Fitting a nanobody to a DGC domain protein

The target, a DGC domain protein from Colwelliaceae: MSNVHKLSKIISDEKNCKPIVYSCSGCSNLAQMAHNISLTLDGDGIAEMSCVAGVVGKIEPIMAMANSGRPIIAIDGCALGCTKACLDKSGIKTDHYFKISDLGFEKRDKWDDSLTENTVAMKSVYASLIEAGIGFTQ

The starting nanobody: EVQLVESGGGLVQPGGSLRLSCAASGGTFSIYAMGWFRQAPGKEREFVAAIYLRSGITAYADSVKGRFTISADNSKNTAYLQMNSLKPEDTAVYYCAKRDAGNETDWGQGTLVTVSS

Predicted complex (target, then binder):
Amino acid sequence: MSNVHKLSKIISDEKNCKPIVYSCSGCSNLAQMAHNISLTLDGDGIAEMSCVAGVVGKIEPIMAMANSGRPIIAIDGCALGCTKACLDKSGIKTDHYFKISDLGFEKRDKWDDSLTENTVAMKSVYASLIEAGIGFTQ
Amino acid sequence: EVQLVESGGGLVQPGGSLRLSCAASGGTFSIYAMGWFRQAPGKEREFVAAIYLRSGITAYADSVKGRFTISADNSKNTAYLQMNSLKPEDTAVYYCAKRDAGNETDWGQGTLVTVSS
Repeated sequence: MSNVHKLSKIISDEKNCKPIVYSCSGCSNLAQMAHNISLTLDGDGIAEMSCVAGVVGKIEPIMAMANSGRPIIAIDGCALGCTKACLDKSGIKTDHYFKISDLGFEKRDKWDDSLTENTVAMKSVYASLIEAGIGFTQ
Repeated sequence: EVQLVESGGGLVQPGGSLRLSCAASGGTFSIYAMGWFRQAPGKEREFVAAIYLRSGITAYADSVKGRFTISADNSKNTAYLQMNSLKPEDTAVYYCAKRDAGNETDWGQGTLVTVSS
């Protein structure tokens, strides 16, 4: 018996629910990777990149976006988890959280980032988001 | 109106290979991602592979990593799934999916892949 039942009449509300992505602003290789992933998610139409500093600063248009009800993606580079902490303290719940250091990469200087590490991190985030229903909907 | 047409499914022995194709037709906005999902009898549809056309990023489900390869030909609006080292558990209907700037997912009709001795 096939249960390919879906909310097949996906009402156009999915168009208005594109996730917002925030990344850390640190200066390490891990922070650069987090930023690169956020930028690429925006460029690929998966999410809209916004500014965590504007959330902390309570800047009206940025807070309006952050409080819009859209899914929130947060990407931190290192174990300190600064992006998550900033969002939490501003009352913004994170729906999808990634910490690049959890992939086992060493924190190094920003000039010492690796194409291989960037690729691994990028693919890991993309797969996780797709499996969570971000990007392709039933 | 966009249509997605899958082809290349069939019956193959374990350890064999198949190559699926998915061609998008009909005038649409730029395609930014194409992907493959599969559904075995009695199971939910599950992600298999995706490719993002601007970045070139590919993503794979853990169950197919190292065995399946997704690629795309942007000039033909076509995605390909090369499936190697096929196992009986890969038996499913394989669906192509596409996303464009409108954030809508378009689905193909599906093509059956059967891996059996």

The site combines helical target residues, including D44, Y126 and I130, with loop residues such as K18, I46 and the stretch from G135 to Q138. The nanobody meets it with CDR loops and framework, and is numbered sequentially, not by an antibody scheme. All structures and binding outcomes here are computational estimates, with nothing measured.

Q: What does R to F at position 99, in CDR3, do to the starting design?

A: It comes out far behind in the prediction. R99 lies against target G135 and F136 and hydrogen bonds to the G135 backbone. Phenylalanine cannot make that bond, which may be why the variant finds no reliable binding position.

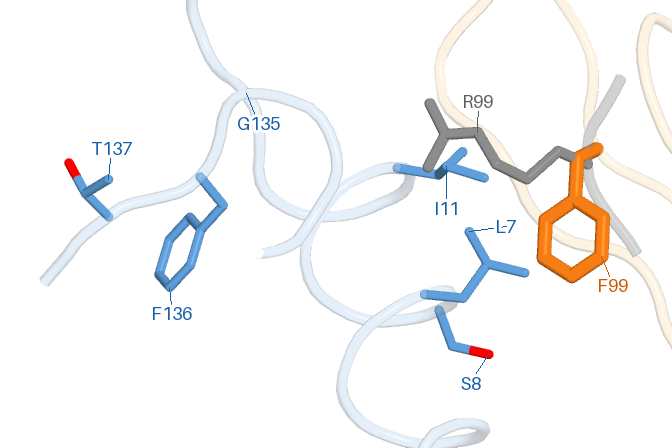
R to F at position 99 near target G135 and F136, with the old side chain gray, the new one orange and target residues blue. In every panel, a dashed line is a polar contact in that particular model; the text follows the consensus of the predictions, so the two can differ.

Q: How about A to G at position 33, in CDR1?

A: This comes out ahead and becomes the current lead. The alanine rests on target F136, while glycine only grazes it. Binder Y52 now reaches F136, and the backbones of binder A101 and N103 hydrogen bond to target K18 and T137, though contacts with target G45 and I130 are lost. Removing the methyl group plausibly lets the loops settle around F136.

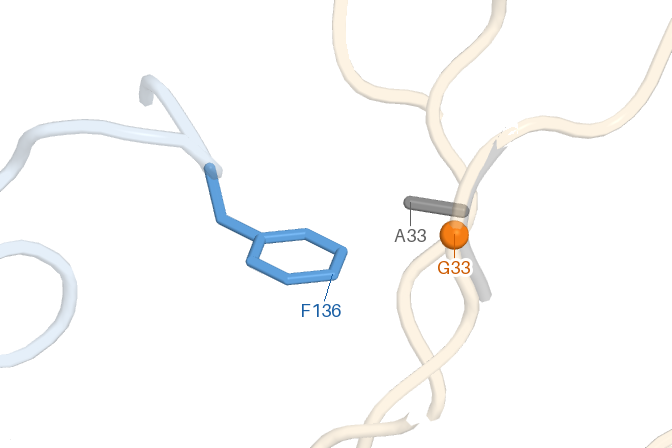
A to G at position 33, beside target F136.

Q: What happens with T to V at position 105, in CDR3?

A: The prediction puts it far behind. T105 contacts target F136 and T137 and hydrogen bonds to the T137 backbone. Valine has a similar shape but no hydroxyl, and it merely brushes F136. The nanobody shifts, and its F47 leaves target I130 and E131, suggesting that the bond helps hold it in place.

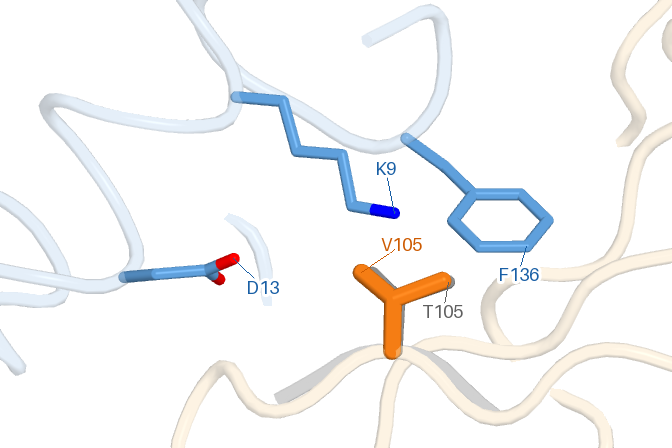
T to V at position 105, with the old binder overlaid on the new pose, and target K9, D13 and F136.

Q: What about G to R at position 35 together with S to Y at position 55?

A: The pair falls far behind, with no dependable modelled complex. In the current lead, G35 of CDR1 just grazes target F136, and S55 of CDR2 hydrogen bonds to target D44 through both backbone and side chain. Either larger residue could crowd the interface, but this trial cannot separate them.

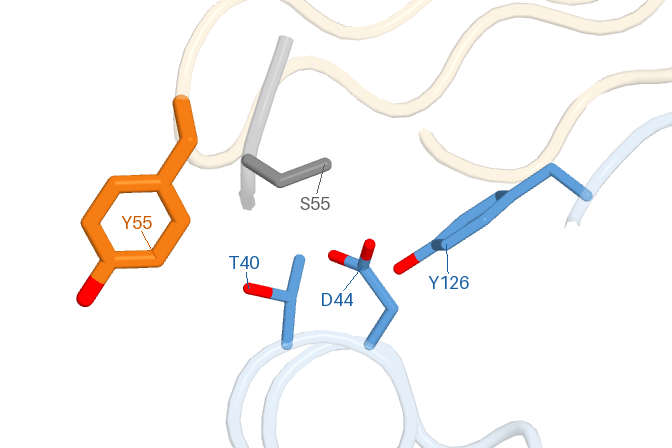
S to Y at position 55, overlaid on the earlier pose, with target T40, D44 and Y126.

Q: How does Y to Q at position 52, in CDR2, fare?

A: It lands far behind in the prediction. Y52 nestles among target D44, I46, Y126 and F136, a largely hydrophobic patch. Glutamine is smaller and polar, probably a poor filling here, and no convincing pose emerges.

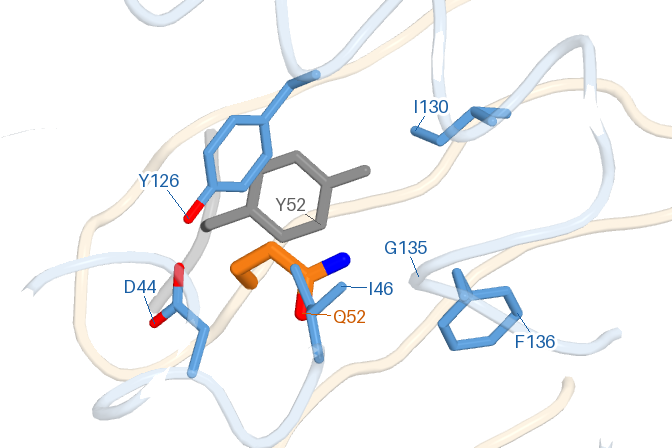
Y to Q at position 52, with target D44, I46, Y126 and F136.

Q: And I to Y at position 57, also in CDR2?

A: This one comes out behind. I57 sits against target M122 and Y126, and tyrosine extends that reach to K123 and I130. But the nanobody moves, pulling its F47 off target I130 and E131 and its A59 off Y126. The bulky ring seems to gain contacts at its neighbours' expense.

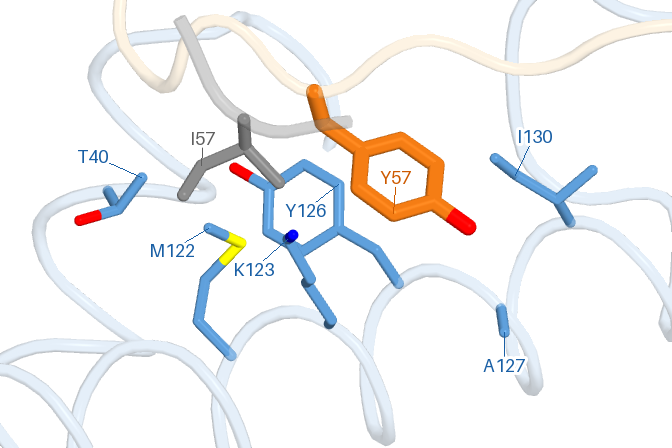
I to Y at position 57, with target M122, K123, Y126 and I130.

Q: What comes of S to N at position 55 combined with I to V at position 57?

A: Together they finish far behind, without a trustworthy predicted pose. The replacements alter both the serine that bonds to target D44 and the isoleucine that covers M122 and Y126. Asparagine can hydrogen bond too, but its longer reach may not suit D44. Neither change is tested alone.

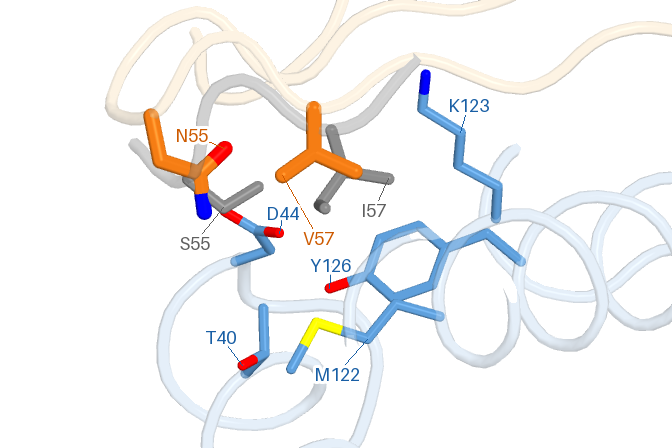
S to N at position 55 and I to V at position 57, overlaid on the earlier pose, with target D44, M122 and Y126.

Q: What does T to Q at position 105 do?

A: It trails the current lead in the prediction. Glutamine keeps the contacts with target F136 and T137, including the bond to the T137 backbone. Elsewhere, binder F37 gains contacts, but F47 loses target E131 and A59 loses Y126. Keeping the bond may explain why it suffers less than valine, while its length may disturb the fit.

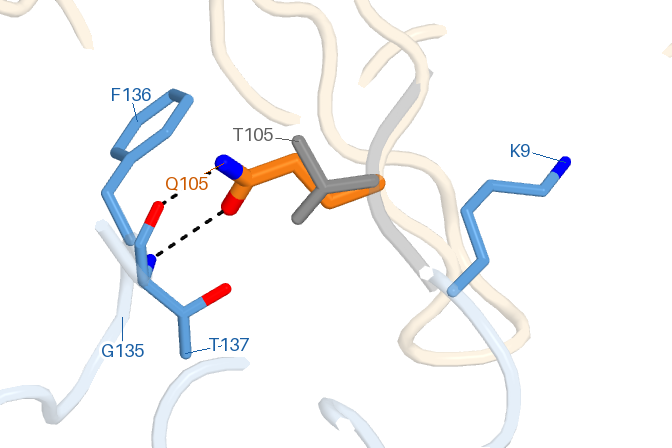
T to Q at position 105, with the old binder overlaid on the new pose, and target F136 and T137.

Q: How about I to V at position 57 with E to D at position 104?

A: The pair comes out ahead, and both carry forward in the current lead. Valine still touches target M122 and Y126. In CDR3, E104 only skims target T137, and aspartate has no lasting contact. The contacts do not explain the gain, and neither replacement can claim it alone. Still, V57 is tolerated here, which points suspicion at N55 in the earlier pair.

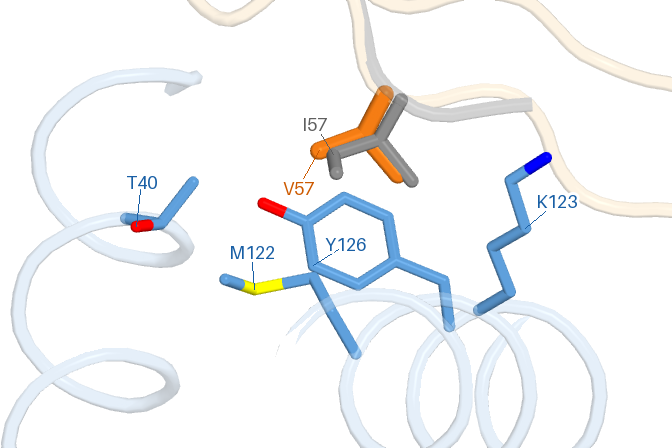
I to V at position 57, with target M122 and Y126.

Q: What happens with Y to V at position 52?

A: The variant drops far behind in the prediction and has no credible pose. In the current lead, Y52 fills its patch and also hydrogen bonds to the backbone of target G135. Valine is hydrophobic, but probably too short to span I46, Y126 and F136.

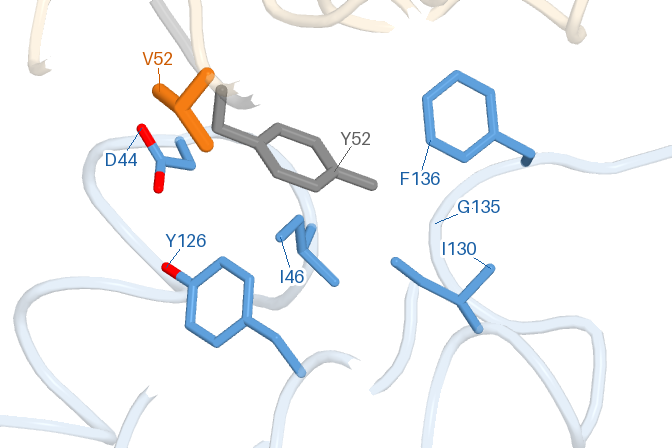
Y to V at position 52, overlaid on the earlier pose, with target I46, Y126, G135 and F136.

Q: How does T to V at position 105 fare on the updated lead?

A: Again it comes out far behind. Here T105 bonds to both the backbone and side chain of target T137. Valine retains only the F136 contact, and binder W107 also loses its bond to T137, strengthening the case for a polar group at 105.

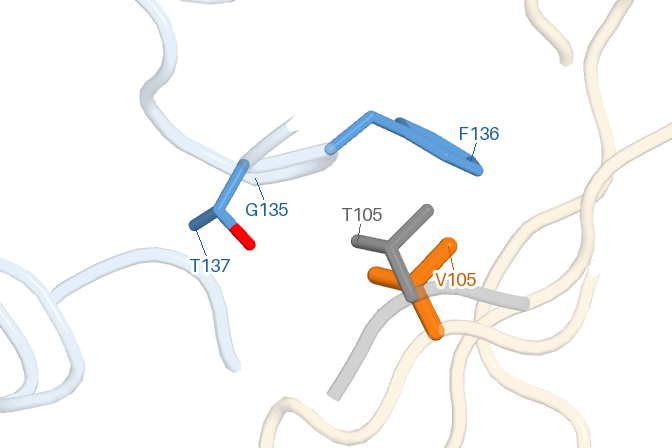
T to V at position 105, with target F136 and T137.

Q: What about Y to R at position 52?

A: The prediction leaves it far behind, with no well-defined complex. Arginine is long enough and might pair with target D44, but placing a charge among I46, Y126 and F136 is likely costly.

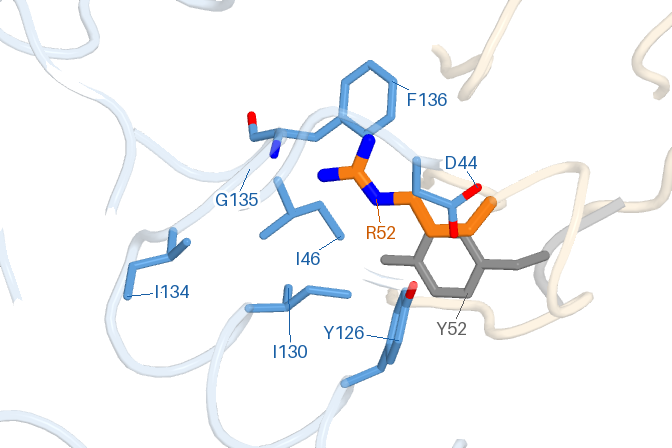
Y to R at position 52, with target D44, I46, Y126 and F136.

Q: And Y to F at position 52?

A: Phenylalanine comes out ahead and joins the current lead. It gives up the bond to target G135, keeps D44, I46, Y126 and F136, and adds I130. Hydrophobic fit appears to matter more here than the hydroxyl.

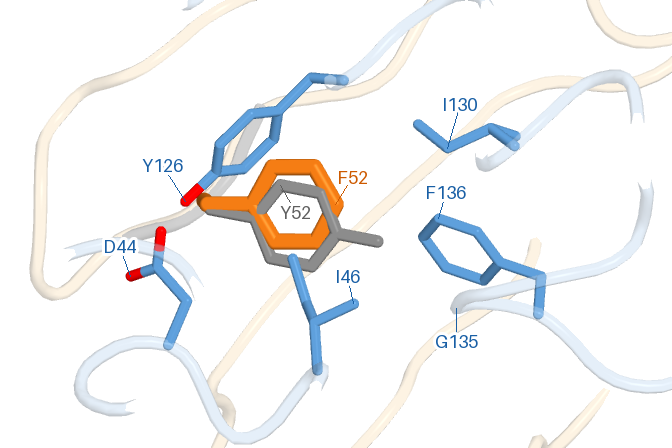
Y to F at position 52, with target I46, Y126, I130, G135 and F136.

Q: What does F to M at position 52 do?

A: The two come out about level in the prediction, so F52 stays. Methionine holds the same target contacts except I130. Binder F37 also loses I130, while R99 gains I46. A long, nonpolar side chain can apparently stand in for the ring.

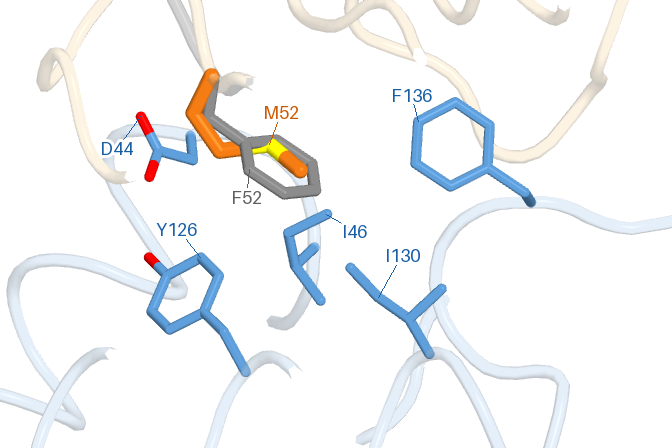
F to M at position 52, with the old binder overlaid on the new pose, and target I46, Y126, I130 and F136.

Q: How does G to S at position 33 fare?

A: Serine comes out behind. Like glycine, it hardly meets target F136. Binder R99 gains a bond to the D44 backbone, but F52 loses F136 and Y32 loses D44. As with alanine, even a small side chain may keep residue 52 from F136.

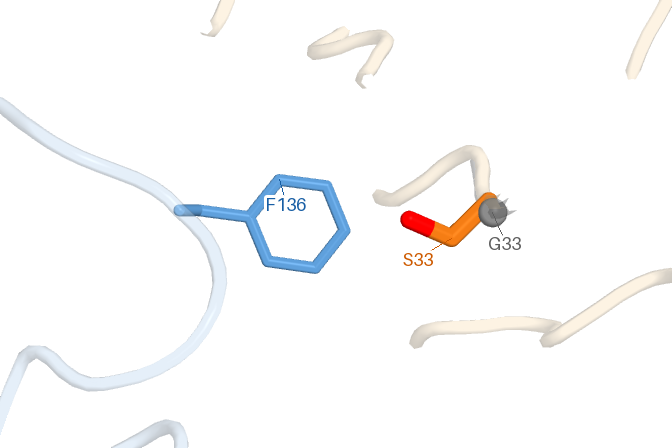
G to S at position 33, beside target F136.

The best design overall carries G33, F52, V57 and D104, and comes out far ahead of the start, with a confidently predicted interface.

Its sequence: EVQLVESGGGLVQPGGSLRLSCAASGGTFSIYGMGWFRQAPGKEREFVAAIFLRSGVTAYADSVKGRFTISADNSKNTAYLQMNSLKPEDTAVYYCAKRDAGNDTDWGQGTLVTVSS

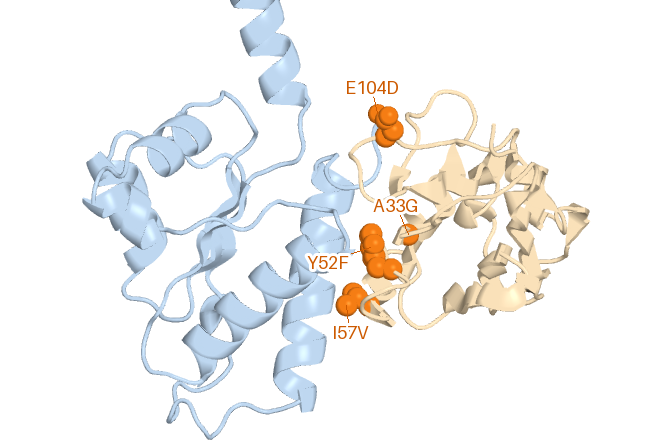
The whole final complex, with the target pale blue, the binder pale orange and the side chains that differ from the start as orange spheres.

The predictions favor a binder that surrounds target F136, as F37, A50, F52, A97, R99 and T105 do, while F47 covers target I130 and E131. Position 52 does best with a large nonpolar side chain, phenylalanine or methionine, and poorly with short, strongly polar or charged ones. Glycine suits position 33, and a compact hydrophobic residue suits 57, against target M122 and Y126.

Around that core, the predictions favor keeping the hydrogen bonds from binder T105 to target T137, from R99 to the G135 backbone despite the like charge of target K18 nearby, and from S55 to D44, though 55 is only tested in pairs. Avoid swapping those polar groups for nonpolar ones or adding bulk at 33 and 57.